# Nanobody substitutions against a Planctomycetaceae ABC transporter

The target is an ABC transporter ATP-binding/permease protein from Planctomycetaceae, possibly a single domain of it.

Target sequence: MKIHLISDHPDLPDIEVSVDELPVVLGRSNGCDLRILDPMLSRQQCELTFHNNAVRVRDLESTNGTIVNSAQVNEAPLYPGDIITIGMANYVVSYYDDERQEDFEESYFSENSI

Starting nanobody, numbered sequentially along the chain: QVQLQESGGGLVQPGGSLRLSCAASGSISRIVVMGWYRQTPGNQRELVATIFSTGNIYYADSLKGRFTISRENAENTVYLQMNSLKPEDTAIYYCKYLIIDRRGRLYEYWGQGTQVTVSS

The predicted pose of the binder on its target:
């Protein structure tokens, strides 16, 4: 399973991470697991983890904060359709299988997708 | 299953206007992106415009502000207003939706396309 963060900013790419590769650190620094070239992003912005059957975001004392659904958070679960704001972009949370199959696949997070 | 239906295409003279619509039906959970693409024979589909669930809109640079994308909040419908049409706008126009299903999975859906022909 992969988490897919869909960027709404034309100059910033989507972010895609396998849940098996978590935890990962997102930030502007080249020392991060996922480097994002966003001048408004902290060098170490946030961490994605898998805990309590959810992908979670944890802010790493970022300058501008990590925002989930219009609320600044220290840590929050990421459900499908949630919006994360970091740096100068909004990202819409989605999930899919690593198998890159067609448009339909059964599996995870179904009870948590309201 | 989600099905997309485009309408509003047709034949128009240079300088004219058309409004395309695309309605989504079926088991629709959460729409993330709605967009328009166009295709001429022998070429790949090219982006025209997208509107995100965040409210953000993106237009391809080649349109020079002649086209406007909009959505109808309650009806799962996206529109493309095309003004000052030129012969080079002749193409099949497709709508595309990205939808998150009840399980949190992202799916891409395409309409069948609607022909726009601009000729004198």
């Amino acid at each position: 399973m992969k988490i897919h963060l869909i960027s709404d900013h034309p100059d910033l790419p989507d972010i895609e991470v396998s849940v098996d590769e978590l935890p990962v650190v997102l930030g502007r620094s080249n020392g991060c697991d996922l480097r994002i070239l966003d001048p408004m992003l902290s060098r170490q912005q946030c961490e994605l983890t898998f805990h309590n059957n959810a992908v979670r975001v944890r802010d790493l004392e970022s300058t501008n904060g990590t925002i989930v659904n219009s609320a600044q958070v220290n840590e929050a679960p990421l459900y499908p359709g949630d919006i994360i704001t970091i740096g100068m972009a909004n990202y819409v949370v989605s999930y899919y299988d690593d198998e890159r199959q067609e448009d339909f696949e059964e599996s995870y997070f179904s009870e948590n997708s309201i | 299953q989600v099905q997309l239906q485009e309408s509003g295409g047709g034949l128009v003279q240079p300088g004219g206007s058309l409004r395309l619509s695309c309605a989504a039906s079926g088991s629709i959970s959460r729409i993330v992106v709605m967009g328009w693409y166009r295709q001429t024979p022998g070429n790949q589909r090219e982006l025209v415009a997208t509107i995100f669930s965040t409210g953000n809109i993106y237009y391809a640079d080649s349109l020079k502000g002649r086209f406007t994308i909009s959505r109808e909040n309650a009806e799962n419908t996206v529109y493309l207003q095309m003004n000052s049409l030129k012969p080079e706008d002749t193409a099949i126009y497709y709508c595309k939706y990205l939808i998150i299903d009840r399980r949190g999975r992202l799916y891409e859906y395409w309409g069948q396309g609607t022909q726009v022909t601009v000729s004198s």

Every structure and outcome here is a computational prediction, untested by experiment.

## F52W and R105P

The first mutant changes F52 in the nanobody's CDR2 loop and R105 in CDR3. Their original contacts are unknown, because the starting design cannot be placed reliably on the target. The predicted verdict is a large gain, making this the best design so far. W52 lies against target I6, S7 and D8, while P105 grazes target Y95. The broad indole ring may anchor the binder, though proline could also help by stiffening CDR3.

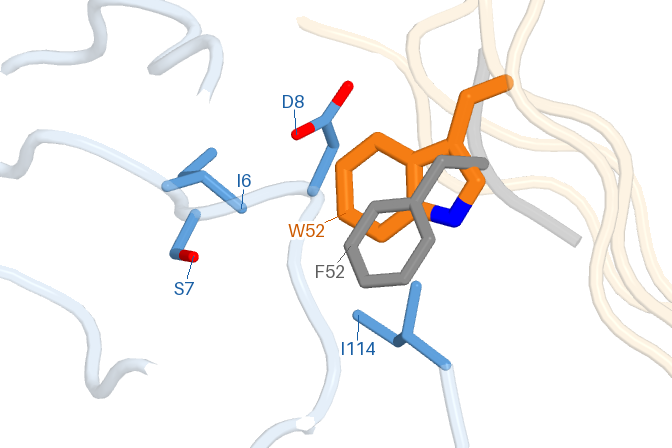
F52W beside target I6, S7 and D8, with the old side chain gray, the new one orange and target residues blue. Each close-up shows one of several predicted models, with close polar atoms joined by dashes; the text follows the consensus of the predictions, so the two can differ.

## S29F and R30I

In CDR1, S29 has no lasting contact, while R30 rests against target G81 and hydrogen-bonds to its backbone. The change seems to help predicted binding greatly, and both substitutions are kept. The binder repositions, with I30 still against G81 and F29 lacking a steady partner. A compact hydrophobic residue may suit this spot, but the contacts leave the gain largely unexplained.

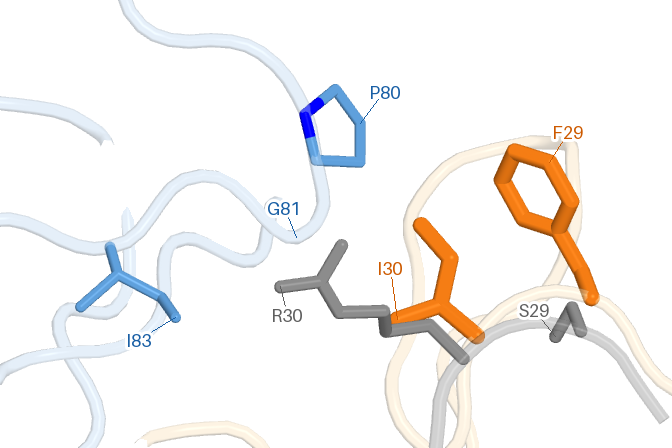
S29F and R30I near target P80, G81 and I83.

## T54L and Y107W

T54 in CDR2 hydrogen-bonds to target D8 and nestles against target I83 and N90, while Y107 in CDR3 brushes target R100. Predicted affinity probably sinks far below the best design so far, so neither is kept. W107 leans on R100, but L54 loses D8, binder Y58 stops packing against D8, and binder I100 leaves target P80. Leucine lacks threonine's hydroxyl, a plausible part of the cost.

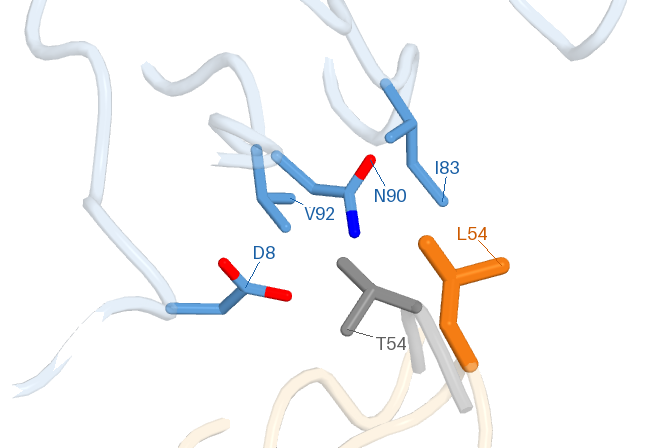
T54L among target D8, I83, N90 and V92.

## W52H and N56Y

W52 covers target I6, S7 and D8, and its CDR2 neighbor N56 hydrogen-bonds to D8. According to the prediction, this mutant binds far worse, and it is dropped. No reliable placement emerges. Shrinking one residue and enlarging the other may disrupt the fit around D8.

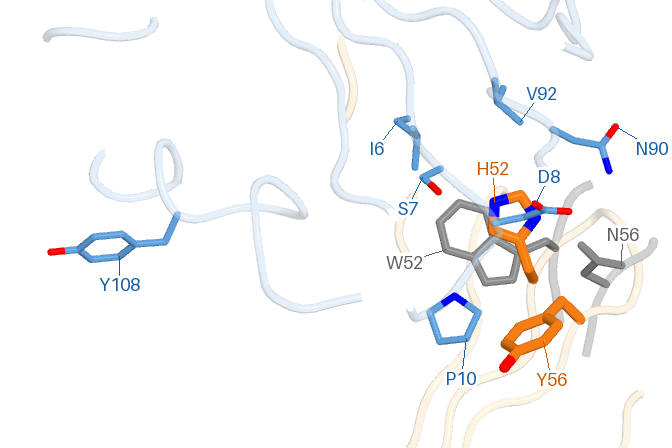
W52H and N56Y near target I6, S7, D8 and P10.

## W52N and S53F

This mutant replaces W52, over target I6 to D8, and S53, which skims target I83 and V92. The computed verdict is about neutral, so the best design so far stands. In a rearranged complex, N52 hydrogen-bonds to the backbone of target D8, and F53 spreads across target D8, I83, N90, Y91 and V92. Binder N56 switches to D8's backbone, and binder Y58 loses its bond there. The new ring may compensate for the missing tryptophan.

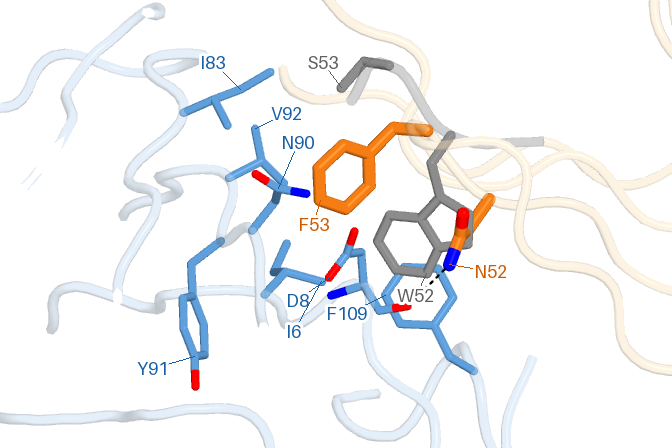
W52N and S53F beside target D8, I83, N90, Y91 and V92.

## I30L and P105F

I30 touches target G81, and P105 lightly meets target S94 and Y95. The change seems to hurt predicted binding badly and is discarded. L30 retains G81 and F105 only grazes Y95, but the binder moves and its L106 loses target F104. Removing proline's constraint may reshape CDR3, although the leucine could share the blame.

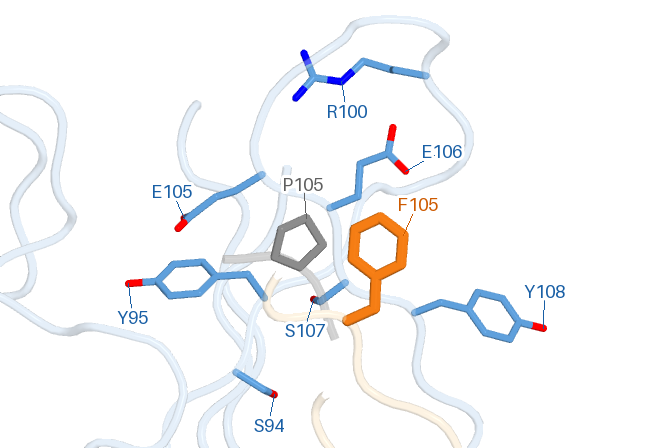
P105F near target S94 and Y95.

## W52N and L106T

W52 and the CDR3 residue L106 both contact target I6, and L106 also reaches target F104. The mutant's expected affinity falls far below the best design so far, and it is set aside. Its position on the target is uncertain. Both replacements are smaller and more polar, probably stripping hydrophobic cover from I6, this time without F53 to compensate.

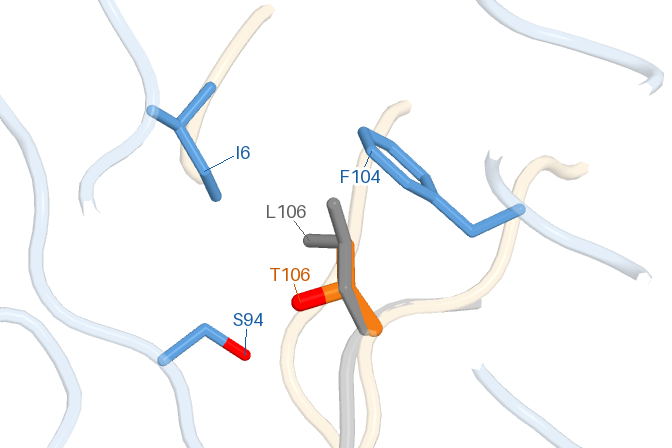
L106T, laid onto the earlier design's pose, near target I6, S94 and F104.

## W52F and N56F

Phenylalanine replaces both W52, which spans target I6 to D8, and N56, which bonds to D8. The prediction has this mutant binding far worse, so it goes no further. F52 reaches only D8, while F56 meets D8 and target P10 without a hydrogen bond. Binder Y58 loses D8 too. Nonpolar rings are probably poor company for a carboxylate that previously had polar partners.

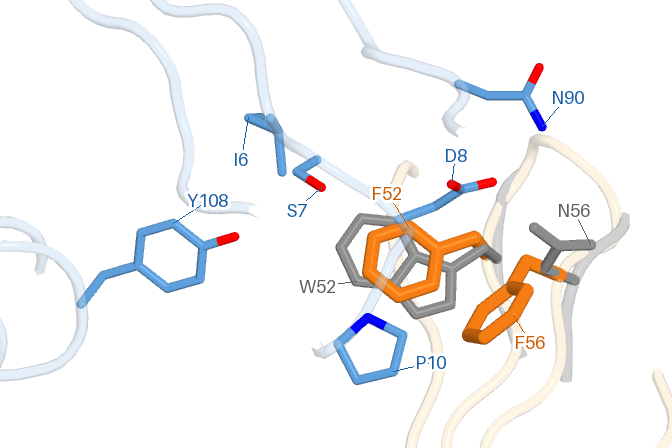
W52F and N56F around target I6, D8 and P10.

## S53R and I100S

S53 lightly touches target I83 and V92, while I100 in CDR3 sits against target P80 and S94. The predicted verdict is a large loss, and the pair is rejected. The binder shifts, and R53 meets I83 and hydrogen-bonds to the backbone of target G81. S100 only skims P80 and G81, so the new bond may not repay the lost hydrophobic packing.

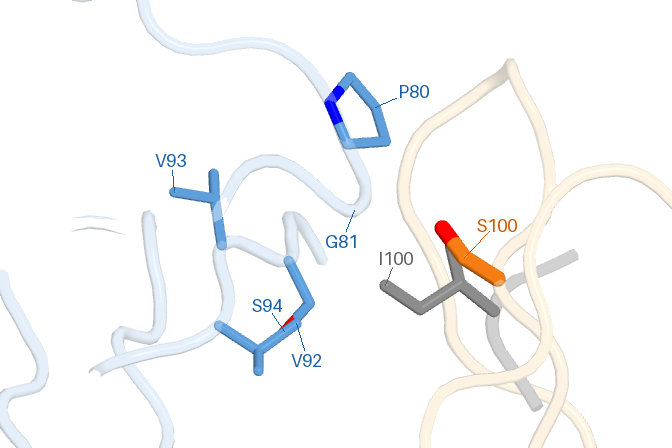
I100S near target P80, G81 and S94.

## S53A and K96P

S53 grazes target I83 and V92, and K96, at the base of CDR3, has no regular contact. The change appears very damaging to predicted binding, and neither substitution stays. The mutant cannot be placed with confidence. Proline removes a backbone hydrogen-bond donor and may distort the strand supporting CDR3, though its effect is not isolated.

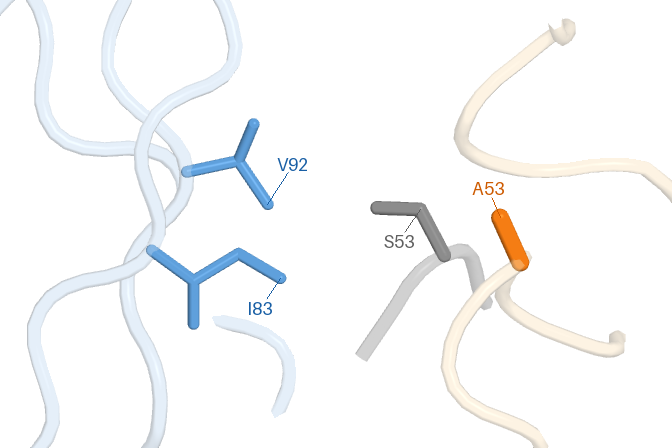
S53A, laid onto the earlier design's pose, beside target I83 and V92.

## I100P and L106F

Binder I100 contacts target P80 and S94, and binder L106 contacts target I6 and F104. Modelled affinity drops far below the best design so far, which is retained. P100 keeps only S94, and F106 moves to target H4. Binder R102 gains a backbone hydrogen bond with target D97, but the repositioned loop apparently fits less well than it does with its original aliphatic residues.

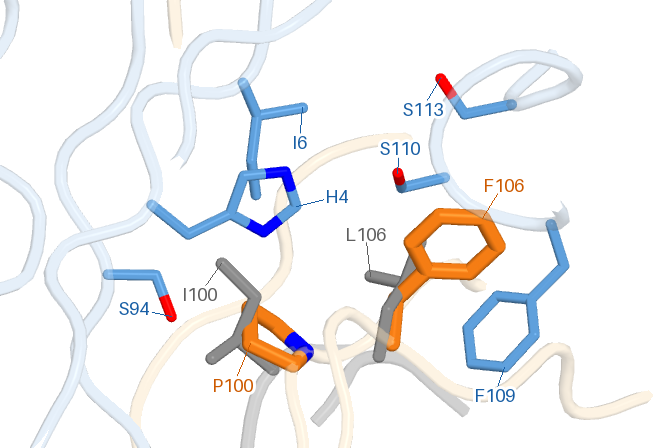
I100P and L106F near target H4, I6 and S94, with the old binder laid onto the new pose.

## I30R and W52F

Two starting residues return, replacing I30 at target G81 and W52 at target I6 to D8. According to the prediction, the mutant binds worse, and it is not adopted. The complex rearranges, with R30 touching G81 without its earlier hydrogen bond. F52 trades I6 and S7 for target Y108 and F109, again suggesting that phenylalanine covers this stretch less well than tryptophan.

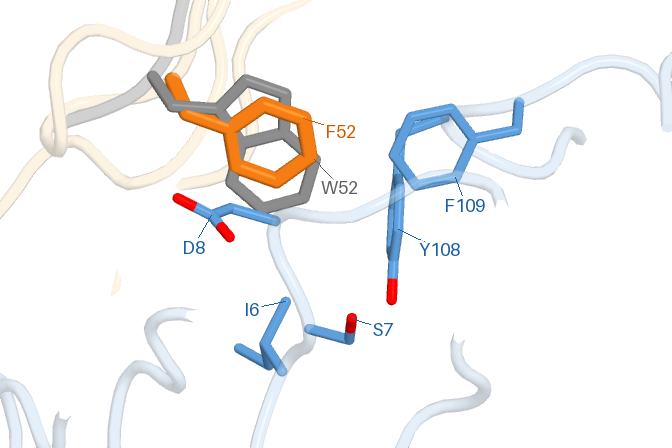
W52F with target I6, S7, D8, Y108 and F109.

## S53N and T54S

S53 skims target I83 and V92, while T54 bonds to target D8 and packs against I83 and target N90. The computed verdict is a loss, so both are left behind. As the binder resettles, N53 meets I83, and S54 keeps the hydrogen bond but loses I83. Together with T54L, this suggests that threonine's hydroxyl and methyl both contribute.

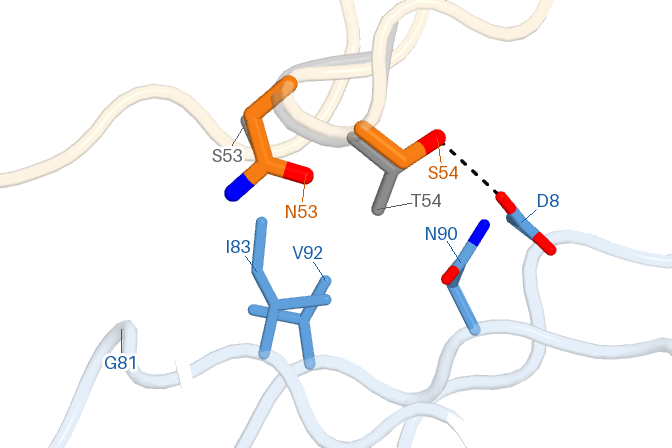
S53N and T54S near target D8, I83 and N90.

## W52H and E108H

W52 lies along target I6 to D8, whereas binder E108 in CDR3 has no steady partner. The change seems to weaken predicted binding sharply and is abandoned. As with the earlier H52 mutant, no dependable complex emerges. Histidine may offer too little surface here, though neither mutant tests it alone.

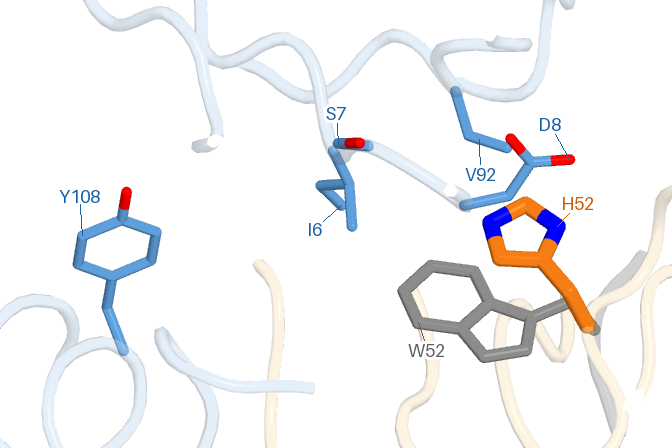
W52H near target I6, S7 and D8.

## S53D and Y107W

Both old contacts are light: S53 with target I83 and V92, and Y107 with target R100. Predicted affinity probably lands far below the best design so far, which stays. D53 keeps its faint contacts, W107 drifts to target S107 and Y108, and binder I100 loses target P80. A charge beside hydrophobic residues may be costly, but W107 also appears in an earlier losing mutant.

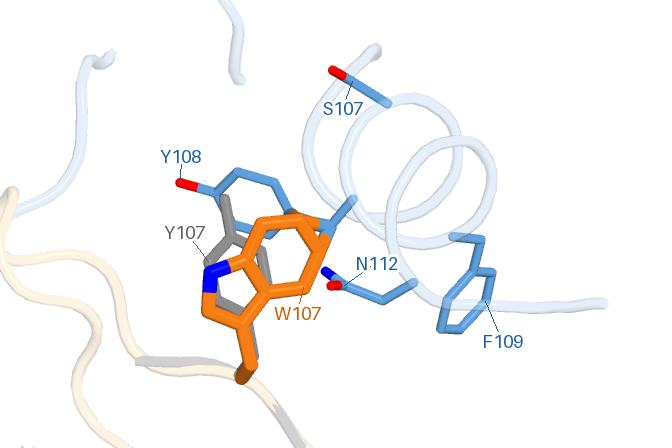
Y107W near target S107 and Y108, with the old binder laid onto the new pose.

## S53H and I100F

Rings replace S53, beside target I83 and V92, and I100, against target P80 and S94. The mutant is predicted to bind far worse and is not carried forward. With no trustworthy placement, the cause is unclear. F100 may fit poorly, since the earlier F53 mutant suggests that a ring at 53 can be accommodated.

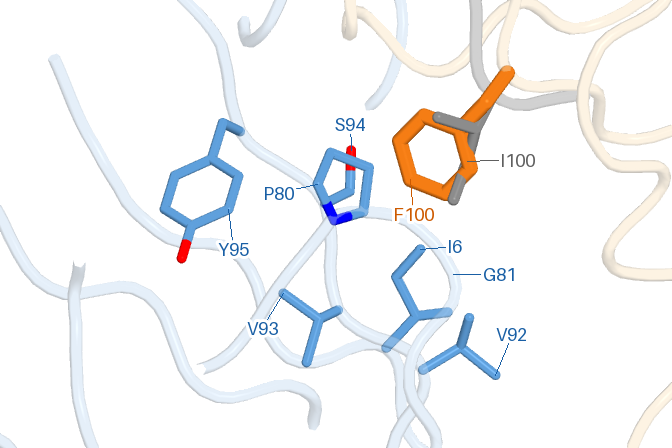
I100F, laid onto the earlier design's pose, near target P80, V92 and S94.

## R103Y and Y107K

In CDR3, R103 has no consistent contact and Y107 brushes target R100. The predicted verdict is a gain, and this becomes the best design so far. Neither new residue holds the target steadily. Elsewhere, binder F29 and I30 pick up target P80 as binder I100 releases it, and binder P105 settles against target Y96. The benefit may therefore be indirect, through loop shape.

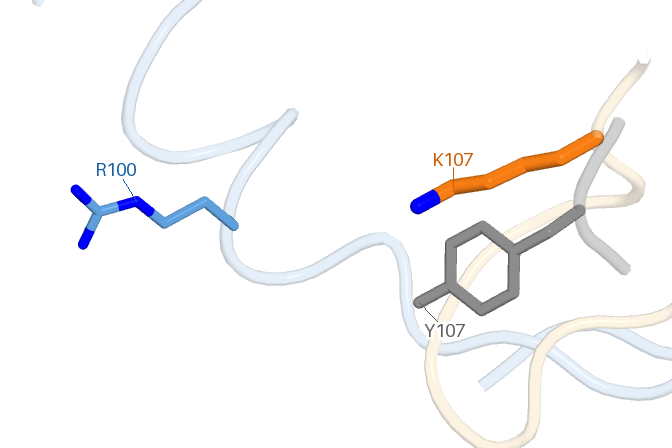
Y107K near target R100.

## N56D and D101E

N56 hydrogen-bonds to target D8, while D101 in CDR3 has no lasting partner. The change seems to hurt computed binding severely, and both substitutions are dropped. E101 remains unengaged. D56 bonds to target N90 but places a negative charge close to D8, making repulsion the likely explanation.

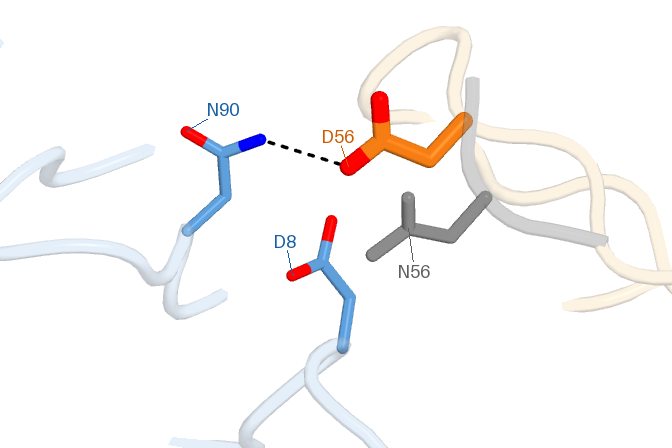
N56D beside target D8 and N90.

## V32Y and Y103W

V32 in CDR1 sits against target I6 and V92, and Y103 has no steady contact. Expected affinity sinks far below the best design so far, so neither is retained. Y32 adds a hydrogen bond to I6's backbone, and W103 reaches target P80 and Y95. However, the binder moves, separating its I30 from P80, its W52 from I6 and its I100 from target S94. The added bulk probably displaces a better arrangement.

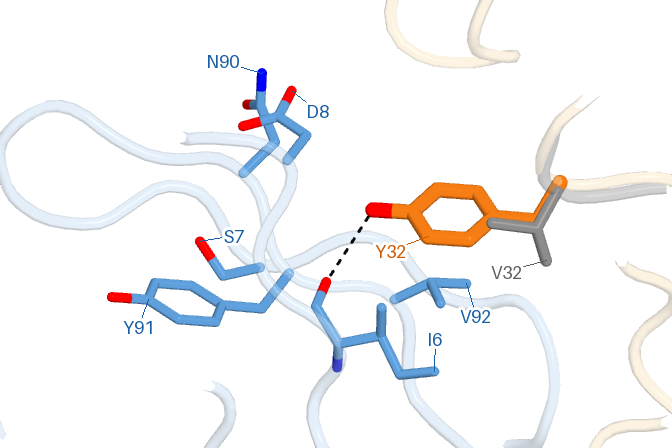
V32Y near target I6 and V92, with the old binder laid onto the new pose.

## The resulting design

The best design overall carries S29F, R30I, F52W, R103Y, R105P and Y107K. It is predicted to bind far better than the start, with a confidently modelled interface.

Final sequence: QVQLQESGGGLVQPGGSLRLSCAASGSIFIIVVMGWYRQTPGNQRELVATIWSTGNIYYADSLKGRFTISRENAENTVYLQMNSLKPEDTAIYYCKYLIIDRYGPLKEYWGQGTQVTVSS

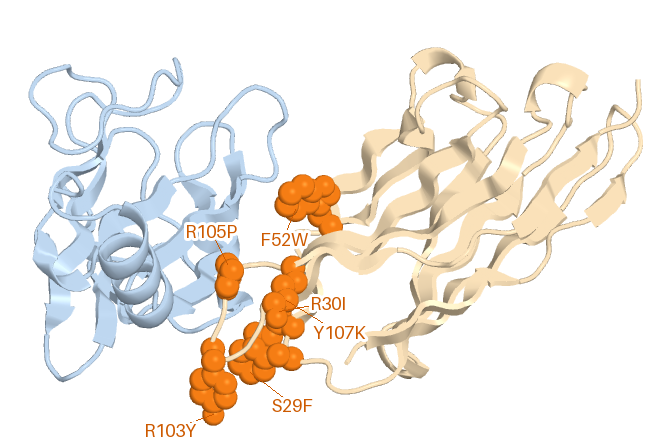
The final complex, with the target pale blue, the binder pale orange and side chains that differ from the start as orange spheres.

## What this target wants

The predictions favor hydrophobic cover over target I6 and V92, beside neutral hydrogen-bonding partners for target D8. Binder V32 meets both hydrophobic residues, L106 adds to I6, and W52 spans I6 to D8. Among the replacements for W52, only asparagine paired with F53 holds level. T54 and N56 hydrogen-bond to D8, with T54 also fitting against target I83 and N90, while Y58 bonds to D8's backbone and rests on target P10.

Nonpolar side chains are also favored along the rest of the site: binder F29 and I30 at target P80, I30 at G81, binder I100 at target S94, and binder P105 at target Y96.

The predictions argue against a negative charge or aromatic ring at binder position 56, small polar residues at 100 or 106, and extra bulk at 32. Because every mutant changes two residues, these preferences remain inferences, and added contacts are no assurance of better predicted binding when established ones are lost.